# Mutating a nanobody against a SAM-dependent methyltransferase

The target was a SAM-dependent methyltransferase from Peptoniphilaceae.

Target sequence: MDYQIYFIPTPIGNLEDMTIRAINTLKKVDIIACEDTRESKKLLDYYEINKPLTSYHKFNETSKSIEIIENVKEGKTYGVITDQGMPGISDPGHILIKQCIEENVSYTILPT

Starting nanobody, numbered sequentially like the target: EVQLVESGGGLVQAGGSLRLSCVASGIKDGLKTMAWYRQPPGNERDWVATITRHRTYYADSVKGRFTVSRDNAKNTLYLQMNSLEPEDTATYYCWDVTREIWGQGTLVTVSS

Predicted structure:
């Protein structure tokens, strides 16, 4: 894996428009963060992506971003599915990207 | 089933101190990443502090006054709150960041 964190933006929080590159990336990461783990689980199962899920949303983003950053520094890789557009432009990804920059964590944003 | 139970809330005068506790029951693996949040009356839930295996993190508004700690043998998270101000009045919630479980909250009222 070339990056510690892979952001996968979805324009409407719907996984049915995921690219082959996004699907293959999610099959390789250690953990997937998403806004609604129950809803995301259904579509990830459709794509045969069997990875641990964790929630990441406005109400937990500060504490969850801290956990994600520490876990990637310990060697974990994350895929972060955003349900409301591009990370760093909307709230769900903004704090985590700022933390990546501050903590020198490598990340990329996959094309949709 | 993992459950979080907060205690130690109450009425205190400005300048006073309180120590909150959060006991986690049903845990097999011990405490992981834990956090305190608070919800002032009529406002959204705000992040207060996070504790990981390695470090502690604080909101700017509580730095130097609040200390988060834990007793891993008792599966208990603490928040020592000193130099309390009326603005610290809120319901304080324990949050298991890793397991994504909230406690029911404990009310802290700081009178002037």

All structures and binding effects described here were computed, and none was measured.

## The CDRs along the target helix

The Thr33Asp/Val97Tyr/Glu100His mutant was set against the starting nanobody, and its predicted binding was far inferior. Originally, binder Thr33 hydrogen-bonded to target Glu67, and binder Val97 lay against target Ser63, Lys64 and Glu67. Binder Glu100 hydrogen-bonded to target Thr54 and Ser55 and formed a salt bridge with Lys64. The mutant could not be placed reliably, so charge repulsion, crowding and loss of that bridge were only possible explanations.

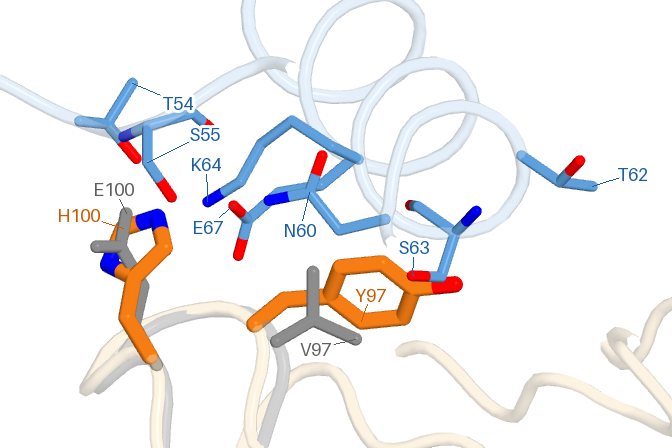
Val97Tyr and Glu100His are overlaid on the starting pose near target Ser55, Lys64 and Glu67, with old side chains gray, new ones orange and target residues blue. Only one of the repeated predictions is pictured each time, with dashes for its possible hydrogen bonds; some don't hold up in repeat predictions, and the text doesn't count them.

Think of Thr52Asn/Thr98Gln as a large downgrade to predicted binding. Binder Thr52 and Thr98 had hydrogen-bonded to target Glu70 and Glu67, respectively, and neither amide kept its bond. Binder His54 and Tyr57 also lost theirs to target Glu74 and Glu70. The short hydroxyl side chains may have suited the spacing better.

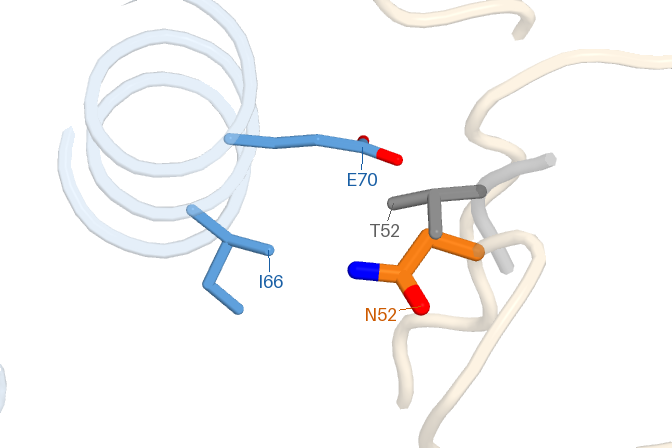
Thr52Asn is shown with target Ile66 and Glu70.

When Thr52Arg was made alone, modelled binding went down sharply. The arginine formed salt bridges with target Glu70 and Glu74 and hydrogen-bonded to Asn71, but the threonine's bond to Glu70 vanished, as did that from binder His54 to target Glu74. Complementary charge apparently could not replace the original geometry.

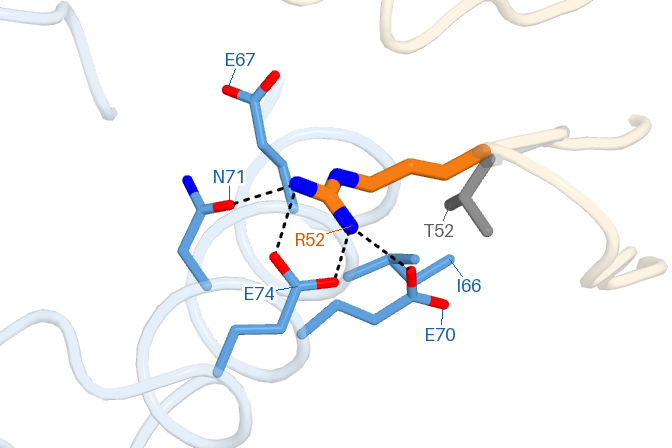
Thr52Arg is shown with target Glu70, Asn71 and Glu74.

Compared with the starting design, Tyr57Phe was predicted to bind better, and it became the current lead. This CDR2 ring still rested on target Ile66, a good hydrophobic partner, but no longer had a hydroxyl for target Glu70. Binder Arg55 formed a salt bridge with that glutamate, which may have compensated.

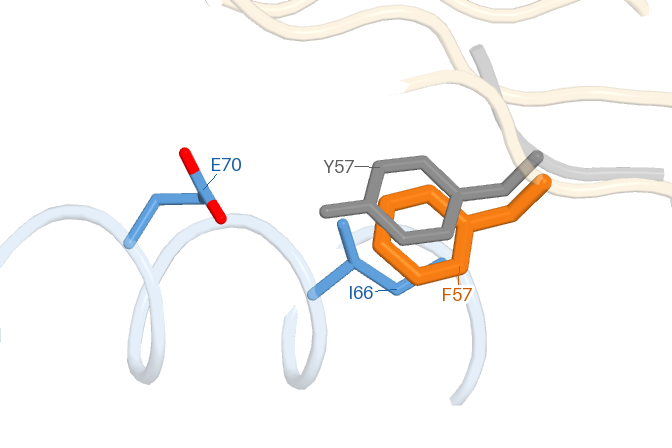
Tyr57Phe is shown with target Ile66 and Glu70.

Arg53Lys amounted to a neutral mutation for predicted binding and was not kept. In CDR2, Arg53 had only grazed target Glu74, whereas the lysine formed a salt bridge with it. Ion pairs must compete with water, which may explain why this one added so little.

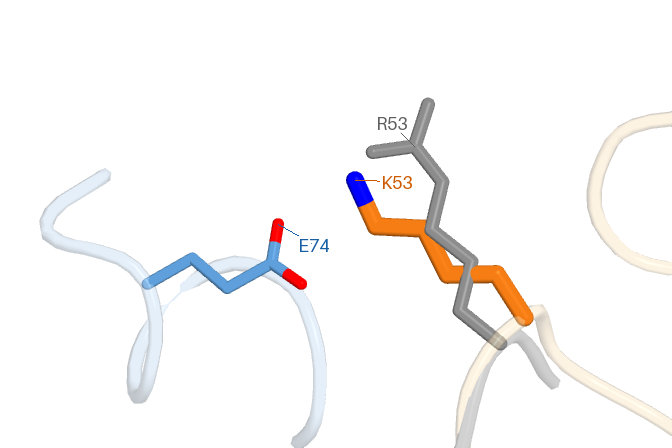
Arg53Lys is shown with target Glu74.

With Thr33Asn/Thr50Val/Arg53Lys, computed binding went up, and all three mutations joined the current lead. In CDR1, Asn33 hydrogen-bonded to target Glu67, where the previous lead's threonine had merely made contact. In CDR2, Val50 swapped a hydroxyl for a methyl group and touched target Ser63 as well as Ile66, while binder Lys53 again paired with target Glu74.

Elsewhere, binder Glu44 gained a salt bridge with target Lys58 and binder His54 settled against target Glu70, which lost its bridge to binder Arg55. Because Arg53Lys alone had been neutral, the gain probably involved the other mutations, though neither was isolated.

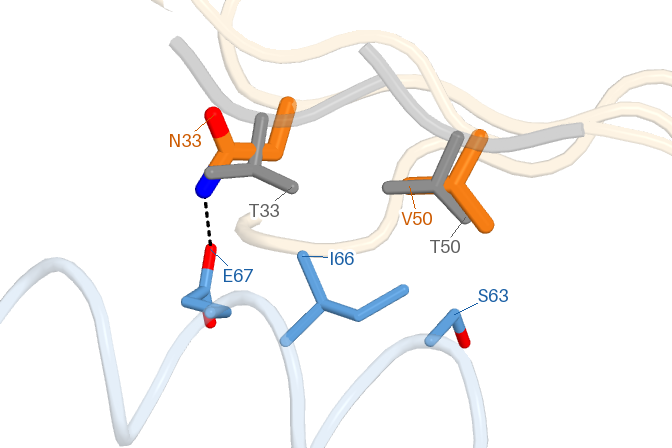
Thr50Val and Thr33Asn are shown with target Ser63, Ile66 and Glu67.

## CDR3 and the target's loop and strand

Set against the current lead, Lys28Thr/Trp95Tyr had superior predicted binding and replaced it. Binder position 28 had no lasting target contact with either residue. In CDR3, Trp95 had touched target Asn60 and hydrogen-bonded to Ser63; the tyrosine stayed against Asn60 and bonded to it instead. Binder Tyr37 gained hydrogen bonds to the target backbone at Asn60 and Ser63, and binder Glu100 now packed against target Lys64. The smaller ring may have allowed a closer fit, but its effect was not separated from that of Lys28Thr.

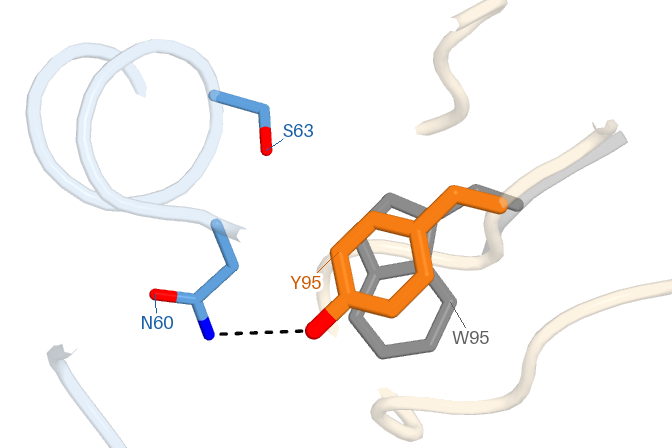
Trp95Tyr is shown with target Asn60 and Ser63.

Tyr95Asn/Val97Lys was a severe downgrade to expected binding. It removed the ring beside target Asn60 and put a positive charge where valine had nestled against target Lys64. Either could have hurt, but no dependable model of the complex emerged to distinguish them.

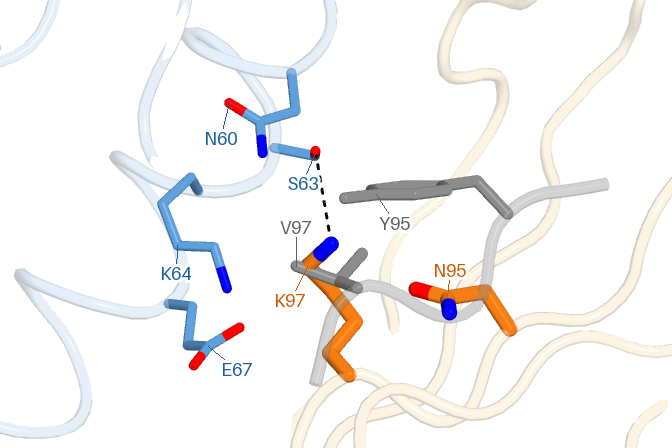
Val97Lys and Tyr95Asn are shown with target Asn60, Ser63, Lys64 and Glu67.

Making Val50Pro/Phe57Ile/Glu100Ser lowered predicted binding. Binder Pro50 and Ile57 kept their predecessors' packing partners, but Ser100 only hydrogen-bonded to target Ser55, giving up Thr54 and Lys64. Losing glutamate's reach and charge was a plausible cause. New contacts, from binder Asn33 to target Glu67 and binder Arg55 to target Glu70, did not make up the difference.

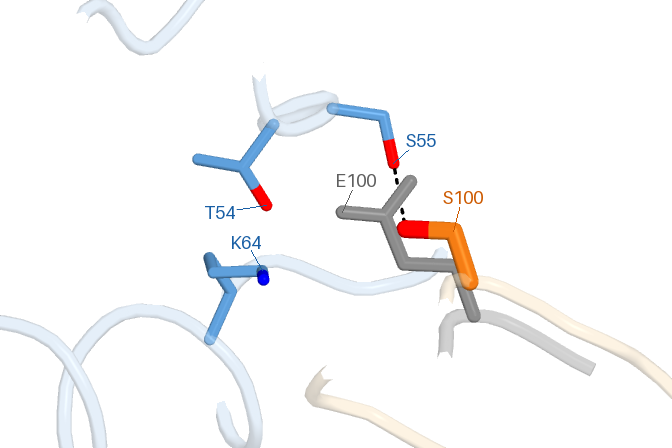
Glu100Ser is shown with target Thr54, Ser55 and Lys64.

Tyr95His was indistinguishable from the current lead in computed binding, so tyrosine stayed. Histidine let go of target Asn60 and only brushed Ser63. Binder Tyr37 lost its bond to the target's Asn60 backbone, and binder Glu100 its packing against target Lys64. These losses did not explain the tie, and suggested that the contacts were dispensable.

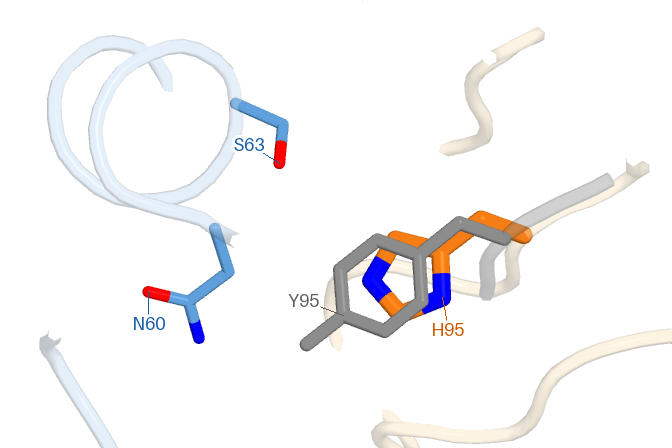
Tyr95His is shown with target Asn60 and Ser63.

## The helix face from Ser63 to Glu67

Think of Val50Tyr/Val97Met as a major downgrade to modelled binding. Both binder valines had touched target Ser63, with Val50 also on target Ile66 and Val97 on target Lys64 and Glu67. Larger side chains may have held the helix away, although the mutant's position was too uncertain to tell.

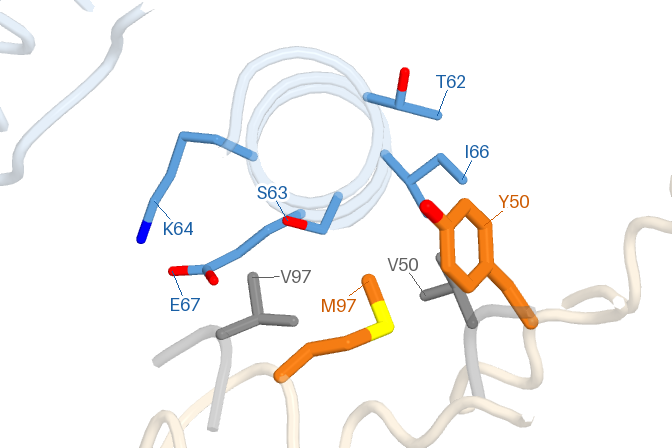
Val97Met and Val50Tyr are shown with target Ser63, Lys64, Ile66 and Glu67.

When Asn33Lys/Glu100Phe was introduced, predicted binding fell steeply, and no trustworthy arrangement was found. Lysine might seem a natural partner for target Glu67, but it is much longer than the asparagine that had bonded there. Phenylalanine could offer neither glutamate's hydrogen bonds to target Thr54 and Ser55 nor its attraction to Lys64. The blame could not be divided.

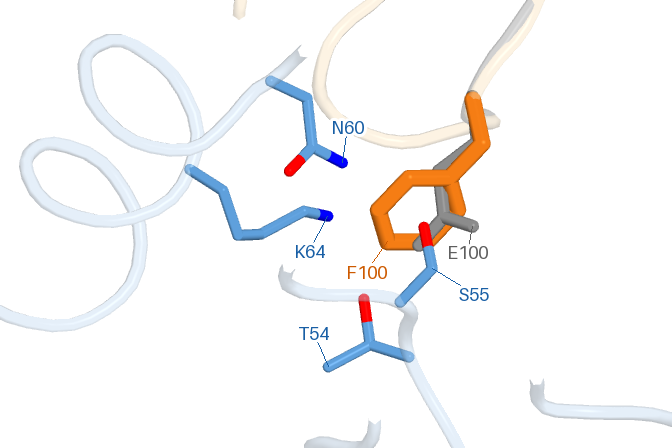
Glu100Phe is overlaid on the current lead's pose near target Thr54, Ser55 and Lys64.

Against the current lead, Val50Lys was computed to be a far inferior binder. Valine had fitted against target Ser63 and Ile66, whereas the mutant had no well-defined binding mode. Since this was a lone mutation, it suggested that the site could not accommodate lysine's length, its charge, or both.

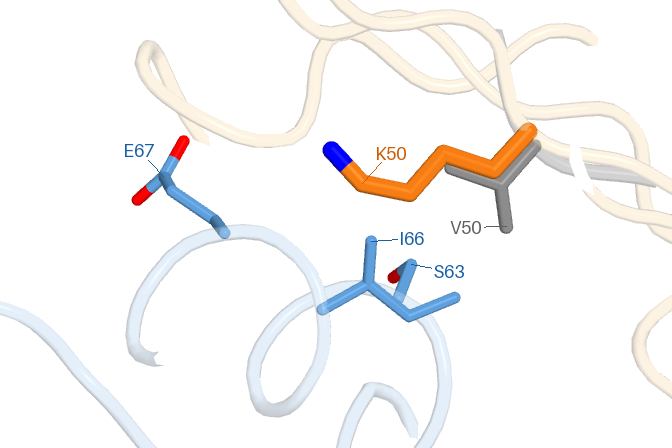
Val50Lys is shown with target Ser63, Ile66 and Glu67.

Val97Thr counted as neutral for predicted binding and was not adopted. Threonine, which shares valine's branched shape, preserved the packing against target Ser63, Lys64 and Glu67 and the backbone hydrogen bond to Lys64. It also added a hydrogen bond to Ser63. Shape therefore seemed to matter more here than polarity.

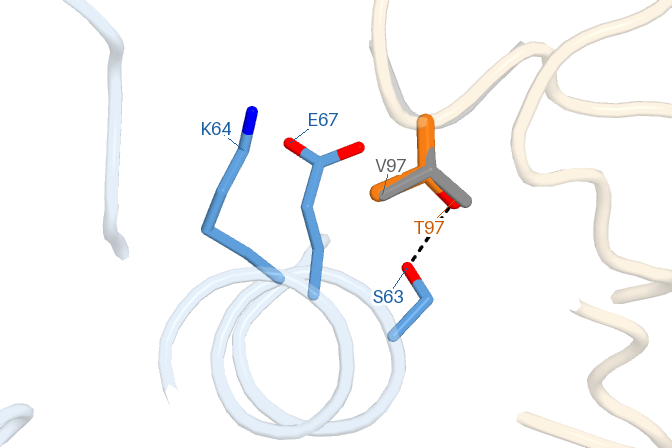
Val97Thr is shown with target Ser63, Lys64 and Glu67.

With Asn33Asp/Arg55Lys/Tyr95Phe, expected binding dropped a long way. Binder Asp33 lost the hydrogen bond to target Glu67 and brought negative charge near both Glu67 and Glu70. Binder Lys55, like the arginine, hardly reached the target. Binder Phe95 touched target Asn60 without bonding to it, and binder Tyr37 and Glu100 lost the same contacts as in Tyr95His. Because those losses had been tolerated before, repulsion at position 33 was the likelier cause.

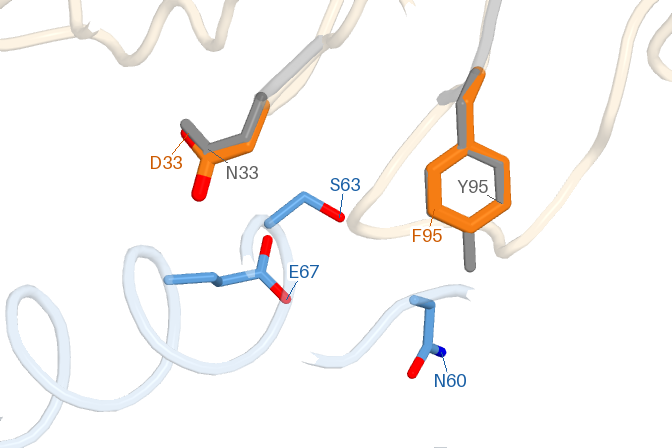
Tyr95Phe and Asn33Asp are shown with target Asn60, Ser63 and Glu67.

## CDR2 rings near target Glu70 and Glu74

The reversion Phe57Tyr was compared with the current lead, and its predicted binding was about equal, so phenylalanine remained. Tyrosine kept the contact with target Ile66 while touching and hydrogen-bonding to Glu70. Phenylalanine's earlier advantage thus seemed to depend on the surrounding sequence.

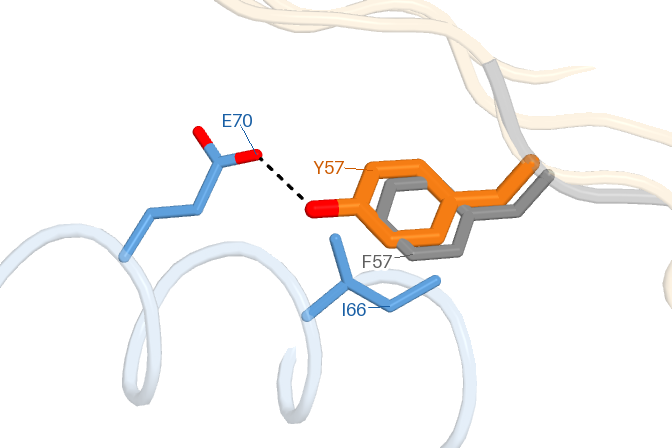
Phe57Tyr is shown with target Ile66 and Glu70.

Think of His54Tyr as neutral for modelled binding; it was not carried forward. Both rings leaned on target Glu70 and hydrogen-bonded to Glu74, and tyrosine also packed against Glu74. Either polar aromatic apparently did the job.

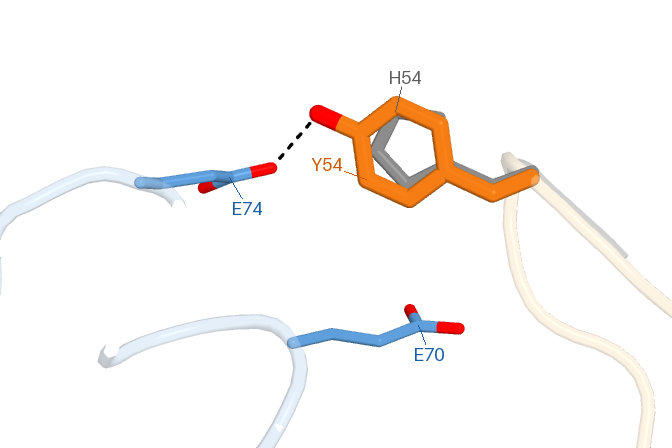
His54Tyr is shown with target Glu70 and Glu74.

## The surface opposite target Ser63 and Ile66

Making Val50Leu/Arg55Lys/Tyr95Ile sent predicted binding far down. Binder Leu50 kept target Ile66 but lost Ser63, binder Ile95 had no consistent target contact, and binder Lys55 remained peripheral. Binder Trp47 gained contact with target Ile66, but binder Tyr37, Glu44 and Glu100 lost, respectively, the bond to target Asn60, the bridge to Lys58 and the packing against Lys64. Such scattered losses suggested that the nanobody had shifted.

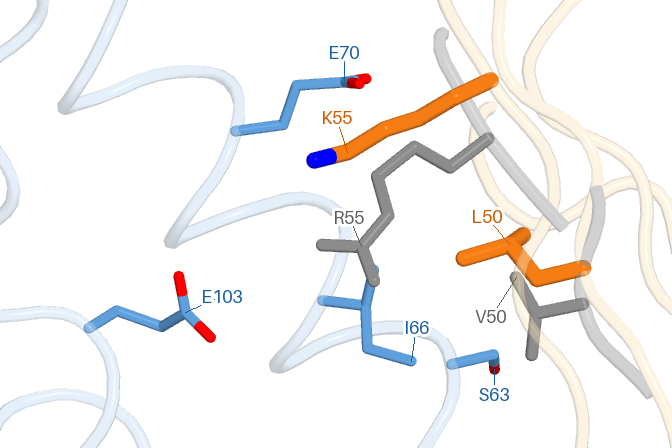
Val50Leu and Arg55Lys are shown with target Ser63, Ile66, Glu70 and Glu103.

Ala35Phe was set against the current lead and proved far inferior in computed binding. This CDR1 alanine had only just reached target Ser63, which might have suggested room to grow. The mutant gave no reliable complex, possibly because the space was too small for a ring.

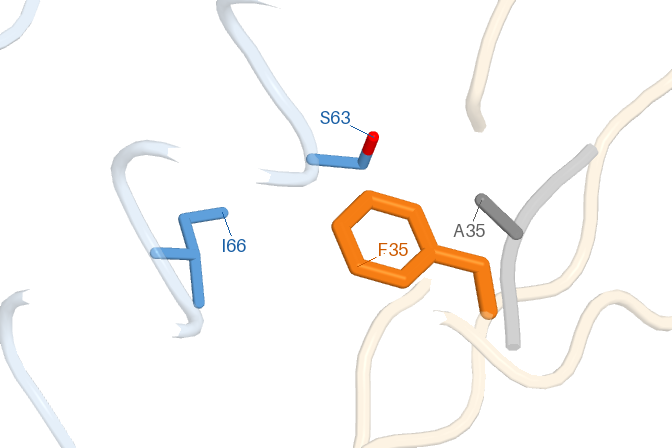
Ala35Phe is shown with target Ser63 and Ile66.

## The whole interface

The best design was Lys28Thr/Thr33Asn/Thr50Val/Arg53Lys/Tyr57Phe/Trp95Tyr. It was predicted to bind far better than the starting nanobody, and its interface was modelled with confidence.

Final sequence: EVQLVESGGGLVQAGGSLRLSCVASGITDGLKNMAWYRQPPGNERDWVAVITKHRTFYADSVKGRFTVSRDNAKNTLYLQMNSLEPEDTATYYCYDVTREIWGQGTLVTVSS

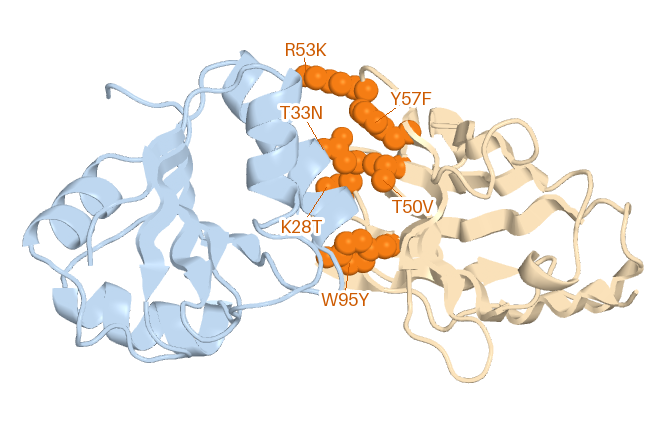
The final complex is shown with the target pale blue, the binder pale orange and the mutated side chains as orange spheres.

The predictions favored compact side chains against the target helix around Ser63 and Ile66: alanine at binder position 35, valine at 50, and valine or threonine at 97. Aromatic residues surrounded them, with binder Tyr37 and a tyrosine or histidine at 95 near target Asn60 and Ser63, binder Trp47 on target Thr62, and a phenylalanine or tyrosine at 57 on target Ile66.

Along the target's acidic stripe of Glu67, Glu70 and Glu74, they favored hydrogen-bond donors of suitable length, namely binder Asn33, Thr52, Thr98 and a histidine or tyrosine at 54. The salt bridge from binder Lys53 brought no clear gain alone. Negative charge fitted at binder Glu44, opposite target Lys58, and at binder Glu100, spanning target Thr54, Ser55 and Lys64.

The clearest things to avoid, each predicted to be very costly alone, were phenylalanine at binder position 35, lysine at 50 and arginine at 52. Combined mutations also argued, less directly, against a charge at 33, larger residues at 50 or 97, a nonaromatic residue at 95 and replacement of Glu100.